Fitting a nanobody to a DUF721 domain

The surface this nanobody covers is mostly helical, with valines, a leucine, a methionine and a tryptophan set among charged and polar side chains. It belongs to a DUF721 domain-containing protein from the FCB group of bacteria. All structures and effects here come from a structure prediction model, and real binding may differ.

Target: MRKINSAIDRIVARIAGGNAMLEHRALRDWNVVVGKVVAQVSVPVRVVKGTLYVSVKNSTWRQELSMLKPQILKKYEEKFGAGIIRDIHFQ

Starting binder: QVQLAESGGGLVQPGGSLRLSCSASGGTDSILAMGWYRQAPGKQRELVASISFDPNGFTNYADSVKGRFTISRDNVEKRVYLEMNNLKPEDTAVYYCNARTPDDRYWGQGTQVTVSS

The predicted pose of the binder on its target:
């Protein structure tokens, strides 16, 4: 008899994304997701535990891009599904 | 050098509306985003709204103006507009147009907005 917890655990594991391929594509697709304006002032660096790390040209742009985080995360959810990129860290 | 010209400030009663305009000239091909900042007496300059100049058209708004202010742009003419509705006394400030290139920021001379009964 399959437990309800077992089915939920499989869904959570799939959503939590041990999927290195999807995280790699999410990293590679930064320019497509954010467009050329943001891409001219930022470079994606890595994904760690669902957090995308992005290097930004200077502190002024870092502040502005941080304000855009909800909009960028929505675009990632639309393109890759929930749970692949859950947060962005601008450095 | 990018040069910015603002217009549309003035005196208005609470609940009223104003529309600010800003045009950019000189070296405008490198402009990535434009927007508005404001500075009230005794306070630091703060972002009011900004918009990016690519197909995404990303916008930022200060929390205090969300739902009341709308930024828009004309990519061809390198202009931005700020529609300010339901103005409150706390919106009183000098409003500065801002343009940003990858490395630099440019400012207009500022236009006074006064909301007073």
């Amino acid at each position: 008899m399959r437990k309800i917890n077992s089915a939920i655990d499989r869904i959570v594991a799939r959503i939590a994304g041990g999927n290195a391929m999807l995280e790699h594509r999410a990293l590679r697709d930064w320019n497509v997701v954010v467009g050329k304006v943001v891409a001219q002032v930022s470079v994606p660096v890595r994904v760690v535990k669902g957090t995308l790390y992005v290097s930004v040209k200077n502190s002024t742009w870092r502040q502005e891009l941080s304000m855009l985080k909800p909009q960028i995360l929505k675009k990632y959810e639309e393109k890759f599904g929930a749970g692949i990129i859950r947060d962005i860290h601008f450095q | 050098q990018v040069q910015l010209a603002e217009s549309g400030g003035g005196l208005v009663q609470p609940g009223g509306s104003l529309r600010l305009s800003c045009s950019a000239s000189g070296g405008t091909d490198s402009i990535l985003a434009m927007g508005w900042y404001r500075q009230a007496p005794g306070k630091q300059r703060e972002l009011v709204a900004s918009i990016s100049f690519d197909p995404n058209g990303f916008t930022n708004y200060a929390d205090s103006v969300k739902g009341r202010f709308t930024i828009s742009r004309d990519n061809v003419e390198k202009r931005v507009y700020l529609e300010m509705n339901n103005l409150k006394p706390e919106d009183t400030a000098v409003y500065y147009c801002n343009a940003r290139t990858p490395d630099d920021r440019y400012w207009g001379q500022g236009t006074q907005v006064t909301v007073s009964s």

Numbering runs sequentially along each chain and follows no antibody scheme. Each trial changes the running best, initially the starting binder. Changed residues are always the binder's, in its loops CDR1, CDR2 and CDR3, and the partners they touch are the target's.

What happens on changing arginine 100 to lysine? This CDR3 arginine rests against Trp61 and forms a salt bridge with Glu64.

Prediction: Binding is weaker, and the model cannot place the variant reliably. Lysine keeps the charge, so arginine's reach or its broad hydrogen-bonding tip may matter.

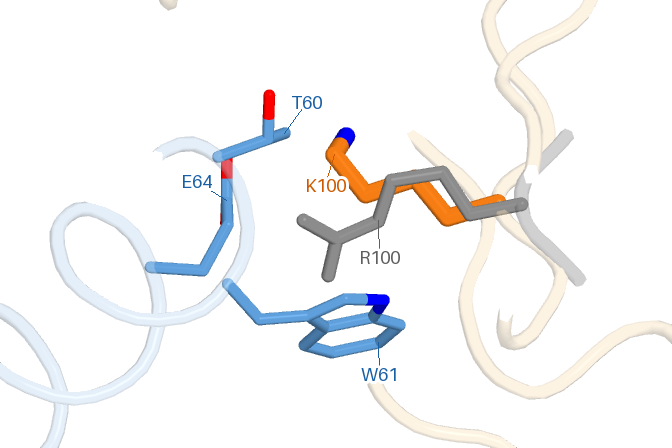
Arginine 100 (old side chain, gray) to lysine (new, orange), with target Thr60, Trp61 and Glu64 (blue). Here and below, any dashes link polar atoms that lie close in one sampled model; the text counts only contacts that most of the models share.

What about asparagine 56 to leucine? This CDR2 asparagine hydrogen-bonds to the backbone of Val34.

Prediction: Affinity decreases, with no dependable pose. Leucine's side chain cannot make that bond, which may matter in the starting design.

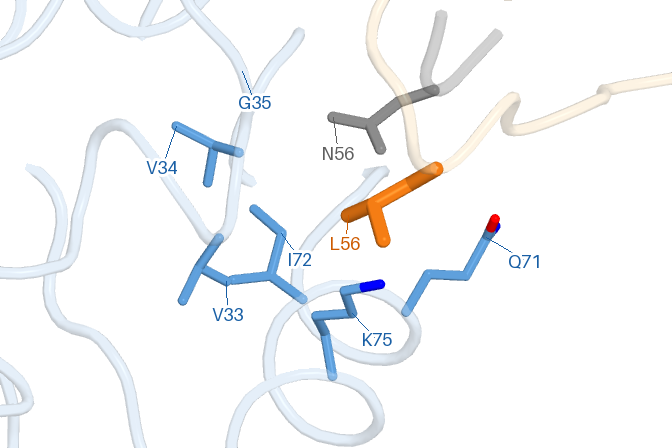
Asparagine 56 to leucine, near target Val34, Gly35 and Lys75.

How do phenylalanine 53 to tryptophan and arginine 105 to tyrosine fare together? Phe53 in CDR2 grazes Val37, while Arg105 in CDR3 lies against Thr60.

Prediction: Binding is reduced. The placement is uncertain, and either new aromatic side chain could be responsible.

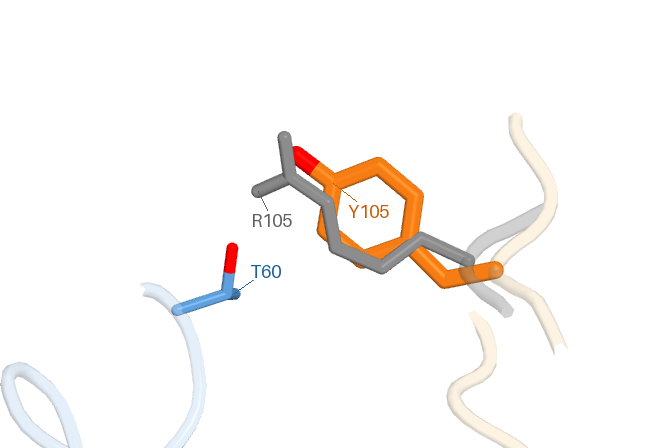
Arginine 105 to tyrosine, overlaid on the earlier pose by target Thr60.

What follows from leucine 32 to valine with alanine 33 to proline? In CDR1, Leu32 sits against Val37, Gln40 and Trp61, and Ala33 just reaches Trp61.

Prediction: The pair is expected to reduce affinity, and no clear pose emerges. Valine may be too short, or proline may distort the loop.

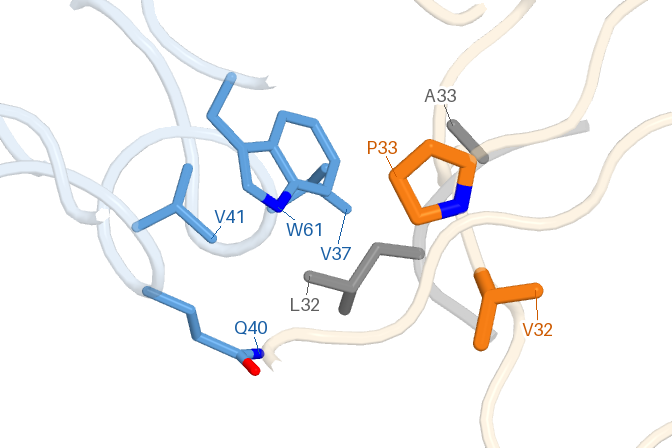
Leucine 32 to valine and alanine 33 to proline, overlaid near target Val37 and Trp61.

What about threonine 101 to tryptophan with aspartate 103 to valine? In CDR3, Thr101 brushes Trp61, and Asp103 lies against Lys57 in a salt bridge.

Prediction: Binding is weaker, and the contacts are unresolved. Valine cannot pair with lysine's charge, though tryptophan's bulk could also contribute.

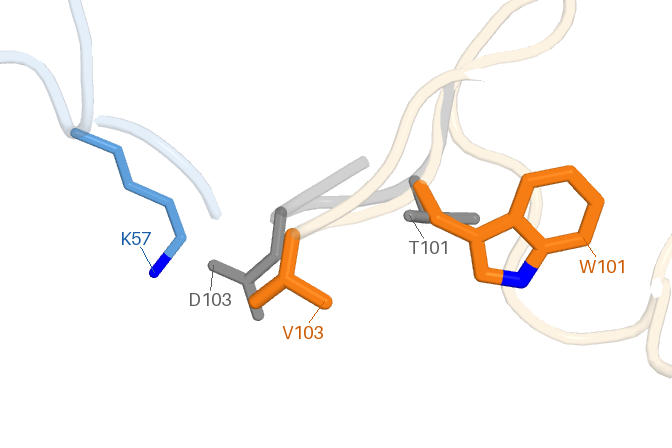
Threonine 101 to tryptophan and aspartate 103 to valine, overlaid near target Lys57.

How does the binder take phenylalanine 53 to lysine with aspartate 103 to proline? Phe53 skims Val37, and Asp103 pairs with Lys57.

Prediction: Affinity decreases, without a trustworthy pose. Removing an acid and adding a base may suit this lysine-bearing surface poorly.

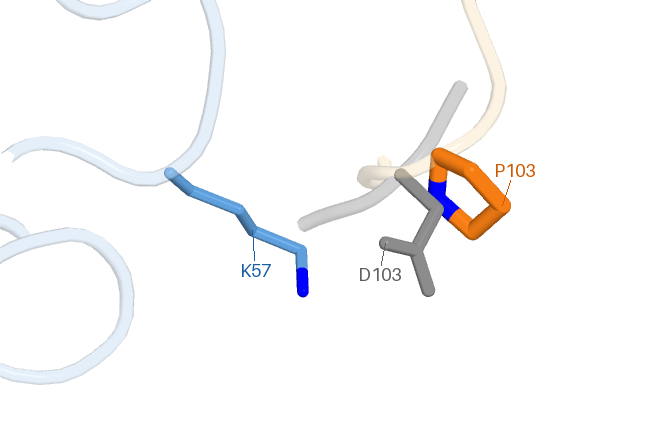
Aspartate 103 to proline, overlaid beside target Lys57.

What comes of leucine 32 to glutamine with arginine 105 to leucine? Leu32 meets Val37, Gln40 and Trp61, and Arg105 meets Thr60.

Prediction: Binding is reduced, and the arrangement is unclear. Polar glutamine may sit badly between valine and tryptophan, but neither change is tested alone.

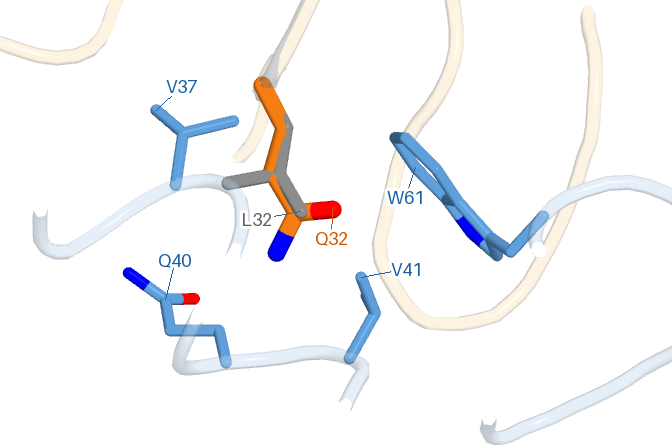
Leucine 32 to glutamine, overlaid near target Val37, Gln40 and Trp61.

What about asparagine 56 to tryptophan with threonine 59 to glycine? In CDR2, Asn56 bonds to Val34's backbone, and the backbone of Thr59 bonds to Gln71.

Prediction: These changes are expected to reduce affinity, leaving no settled pose. Tryptophan might crowd the site, or glycine might loosen the loop.

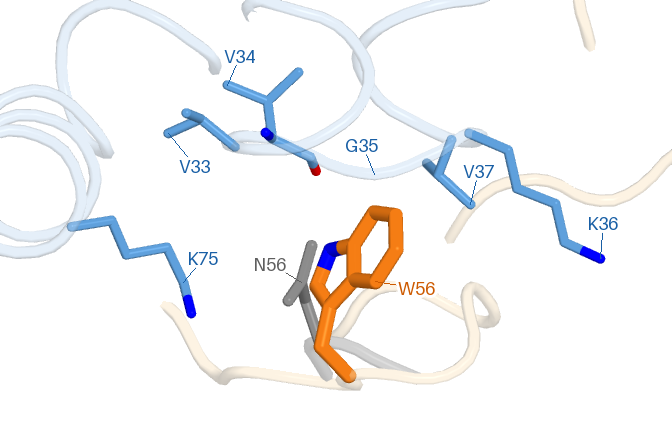
Asparagine 56 to tryptophan, overlaid near target Val34, Gly35 and Lys75.

What does leucine 32 to phenylalanine do alone? The leucine nestles against Val37, Gln40 and Trp61.

Prediction: Binding is weaker, and the variant cannot be positioned with confidence. Both residues are hydrophobic, so shape probably counts here.

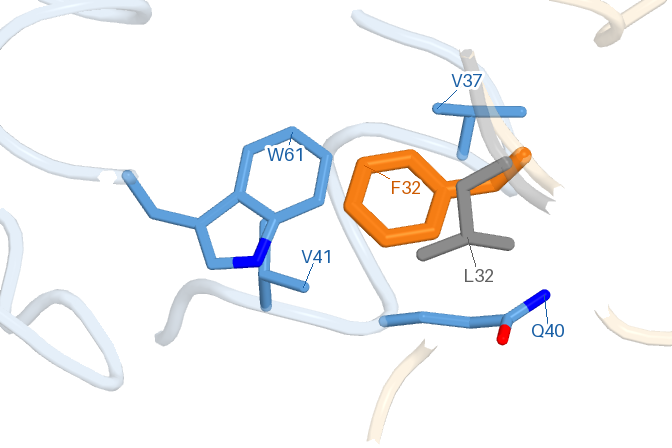
Leucine 32 to phenylalanine, overlaid near target Val37, Gln40 and Trp61.

How about phenylalanine 53 to arginine with phenylalanine 58 to tyrosine? Phe53 hardly meets Val37, whereas Phe58 in CDR2 sits among Val34, Val38, Leu68, Gln71 and Lys75.

Prediction: Affinity decreases, and the pose is doubtful. A hydroxyl may be unwelcome in that largely hydrophobic patch, though the new charge could also be responsible.

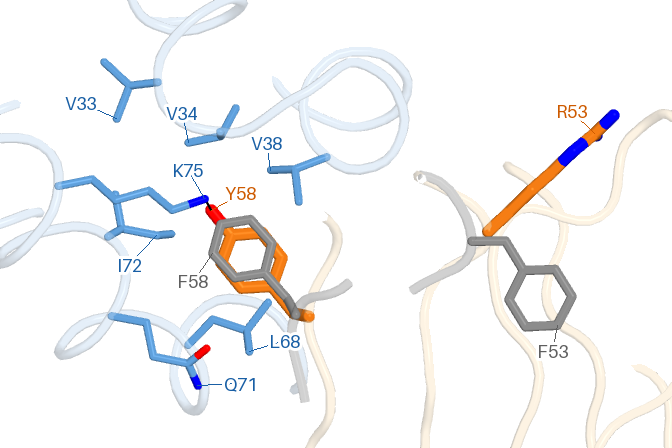
Phenylalanine 53 to arginine and phenylalanine 58 to tyrosine, with target Val34, Leu68 and Gln71.

What is the effect of proline 102 to tyrosine? This CDR3 proline touches Lys57, and its backbone hydrogen-bonds to Trp61.

Prediction: Binding is reduced, with no reliable contacts to inspect. A large ring may not fit where the backbone approaches the target so closely.

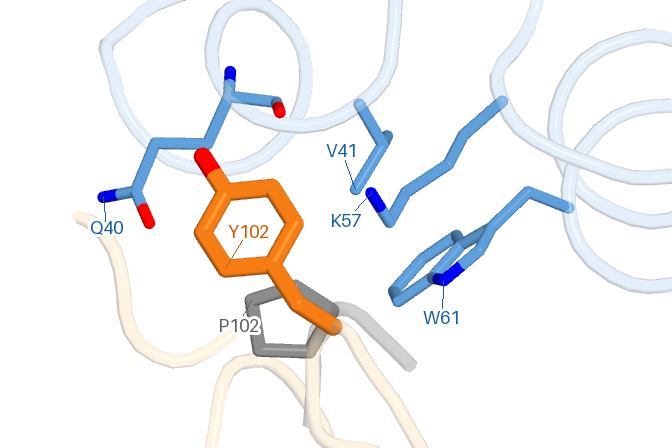
Proline 102 to tyrosine, overlaid near target Lys57 and Trp61.

And aspartate 103 to glycine by itself? The aspartate is the salt-bridge partner of Lys57.

Prediction: Affinity decreases, and no convincing pose appears. Every replacement tried here removes the charge, a plausible common cause, although glycine also adds flexibility.

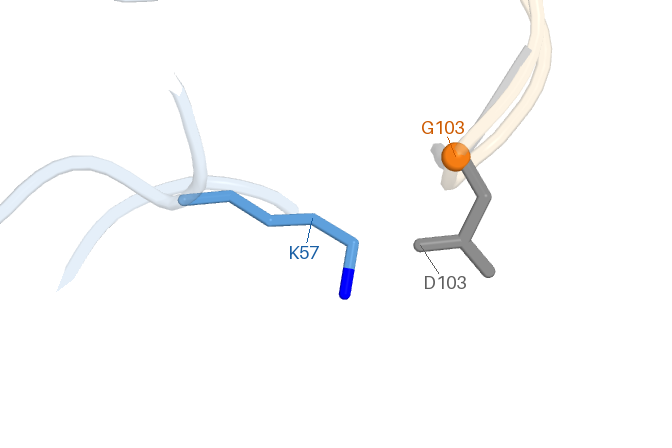
Aspartate 103 to glycine, overlaid beside target Lys57.

What about leucine 32 to asparagine with serine 50 to valine? Leu32 contacts Val37, Gln40 and Trp61, while Ser50 in CDR2 grazes Glu64.

Prediction: Binding is weaker, with the placement in doubt. Either change could mismatch its surroundings, by putting an amide against hydrophobic residues or a hydrocarbon beside an acid.

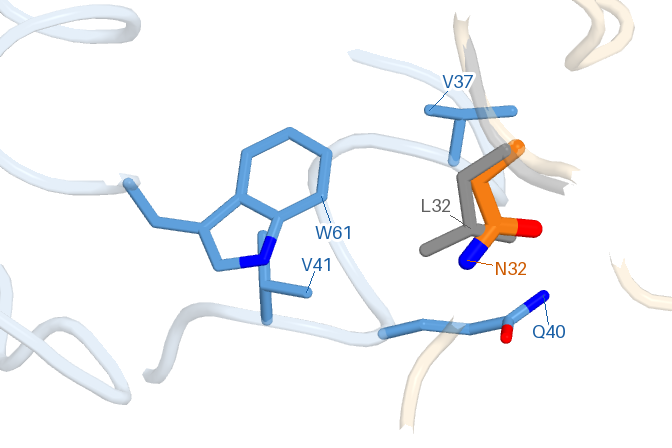
Leucine 32 to asparagine, overlaid near target Val37, Gln40 and Trp61.

What happens with alanine 33 to leucine? The small CDR1 alanine makes only glancing contact with Trp61.

Prediction: Affinity increases, and this becomes the running best. Leu33 lies against Trp61 and Glu64, probably filling space that alanine leaves empty. The binder's Arg100 also gains contact with Thr60 and a hydrogen bond to its backbone.

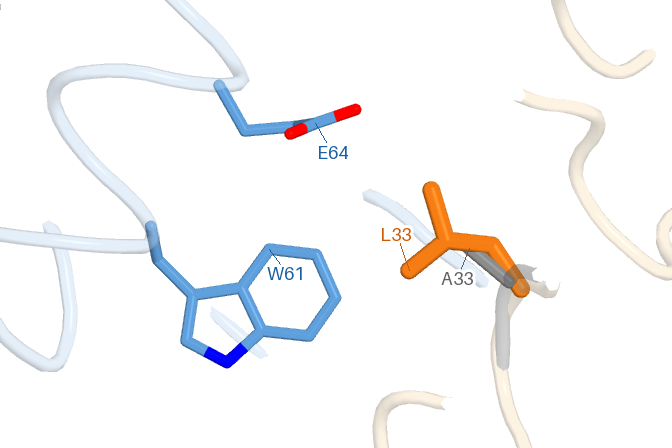
Alanine 33 to leucine, with target Trp61 and Glu64.

How do phenylalanine 58 to serine and arginine 100 to glutamine fare? Phe58 now touches Val34, Val38, Leu68, Gln71, Ile72 and Lys75. Arg100 hydrogen-bonds to Thr60, rests on it and Trp61, and pairs with Glu64.

Prediction: Binding is far weaker, without a credible pose. Serine cannot cover the hydrophobic patch as a ring does, and glutamine cannot form a salt bridge. Either loss, or both, could explain the drop.

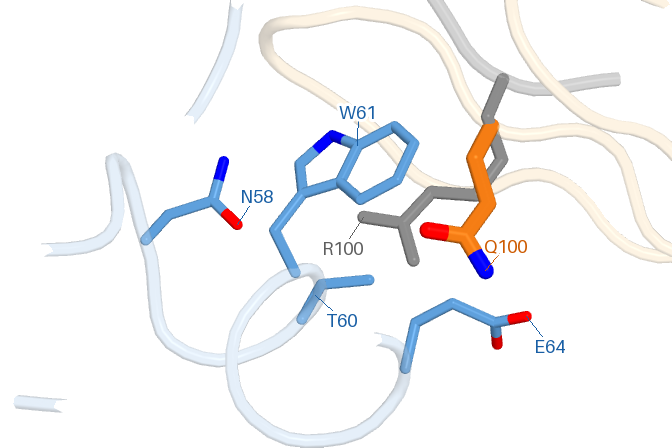
Arginine 100 to glutamine, with target Thr60, Trp61 and Glu64.

What about asparagine 56 to leucine with proline 102 to alanine? In the running best, Asn56 only brushes Lys75. Pro102 touches Lys57 and bonds through its backbone to Trp61.

Prediction: Binding is improved, and both changes carry forward. Leu56 settles against Val34 and Gly35, Ala102 keeps proline's contacts, and the binder's Asn60 gains a hydrogen bond to Glu64's backbone. The same leucine alone reduces predicted binding in the starting design. It may cost less now that asparagine has no bond to lose, or alanine may supply the benefit.

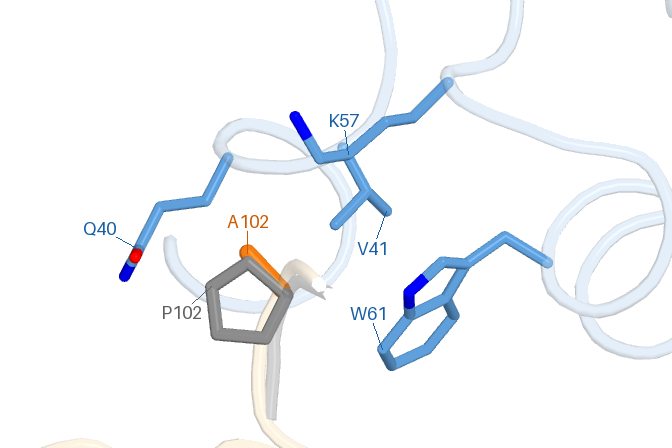
Proline 102 to alanine, with target Lys57 and Trp61.

What follows from serine 52 to isoleucine with phenylalanine 53 to leucine? In CDR2, Ser52 rests on Val37, which Phe53 only skims.

Prediction: The pair is expected to enhance affinity and joins the running best. Ile52 stays on Val37, perhaps a better hydrophobic match, while Leu53 remains marginal, but their effects cannot be separated. Elsewhere in the binder, Phe58 trades Val38 for Ile72 and the backbone of Thr101 bonds to Trp61, while Asp54 and Asn60 lose bonds to the backbones of Lys36 and Glu64, respectively.

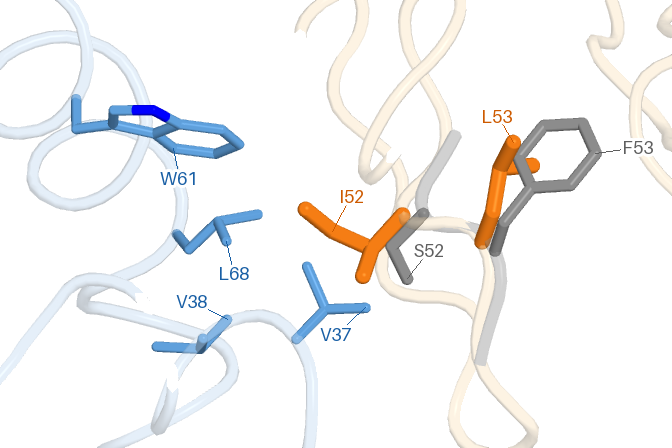
Serine 52 to isoleucine and phenylalanine 53 to leucine, with target Val37 and Val38.

How about leucine 32 to threonine with isoleucine 52 to valine? Both current residues touch Val37, and Leu32 also reaches Gln40 and Trp61.

Prediction: Affinity decreases, so the running best stands. Both smaller residues keep Val37, but Thr32 misses Gln40 and Trp61. The binder's Thr101 loses its bond to Trp61, although Arg100 gains packing and a hydrogen bond with Thr60. Thinner coverage of the tryptophan is a plausible cause.

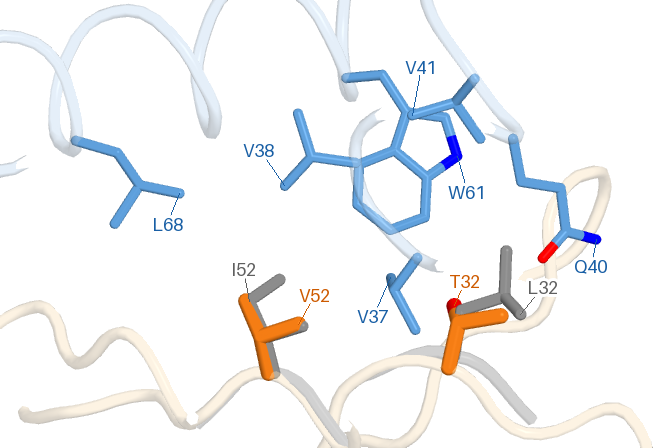
Leucine 32 to threonine and isoleucine 52 to valine, with target Val37, Gln40 and Trp61.

What does aspartate 54 to asparagine do? This CDR2 aspartate lies against Val37 and hydrogen-bonds to its backbone.

Prediction: Binding is reduced, and the change is dropped. Asn54 still touches Val37 but bonds to Val34's backbone instead. The binder's Leu56 loses Gly35, while Ile52 gains Val38. Aspartate may be the better partner for backbone amides near the start of a helix.

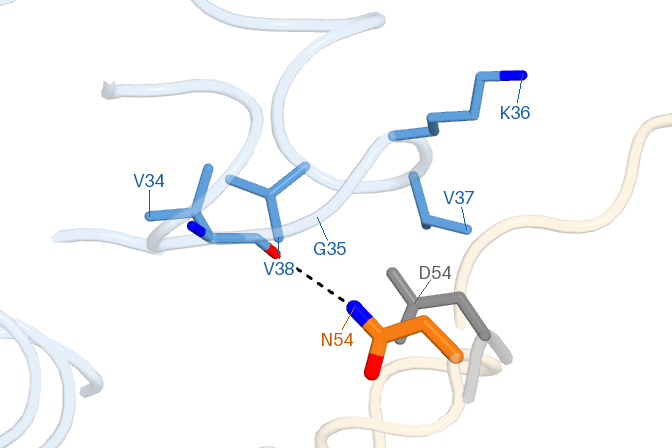
Aspartate 54 to asparagine, with target Val34, Gly35 and Val37.

The overall best design carries alanine 33 to leucine, serine 52 to isoleucine, phenylalanine 53 to leucine, asparagine 56 to leucine and proline 102 to alanine. Its predicted binding is far stronger than the starting binder's, and its interface is modelled with confidence.

Final binder: QVQLAESGGGLVQPGGSLRLSCSASGGTDSILLMGWYRQAPGKQRELVASIILDPLGFTNYADSVKGRFTISRDNVEKRVYLEMNNLKPEDTAVYYCNARTADDRYWGQGTQVTVSS

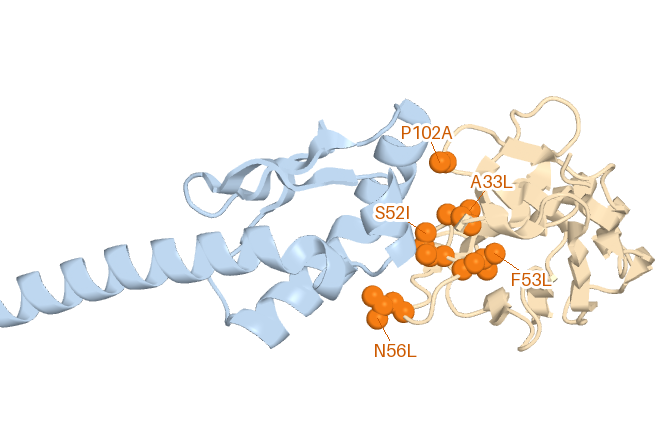
The whole final complex, with the target pale blue, the binder pale orange and the changed side chains as orange spheres.

Against this target, the predictions favor well-sized hydrophobic side chains on two neighboring patches. Around the target's Val37 and Trp61, they favor leucines at binder positions 32 and 33, the latter being the only gain traced to a single change, and isoleucine at 52 alongside leucine at 53. On the patch formed by the target's Val34, Leu68 and Ile72, they favor phenylalanine at 58. Leucine at 56 extends that coverage, but is favored only in a design that also has Leu33 and Ala102. The binder's framework residues Leu47 and Asn60, never varied, cover the target's Met67.

Polar contacts complete the modelled interface. The binder's Asp54 and Arg100 bond to the target backbone at Val37 and Thr60, Asp103 pairs with Lys57, and Ser50 and Asn60 bond to Glu64. The binder's backbone bonds to Gln71 at position 59 and to Trp61 at 101 and 102. Single changes argue against aromatic rings at 32 or 102, lysine at 100, and giving up either aspartate. Paired changes caution, less directly, against a shorter or polar residue at 32 and against replacing Phe58.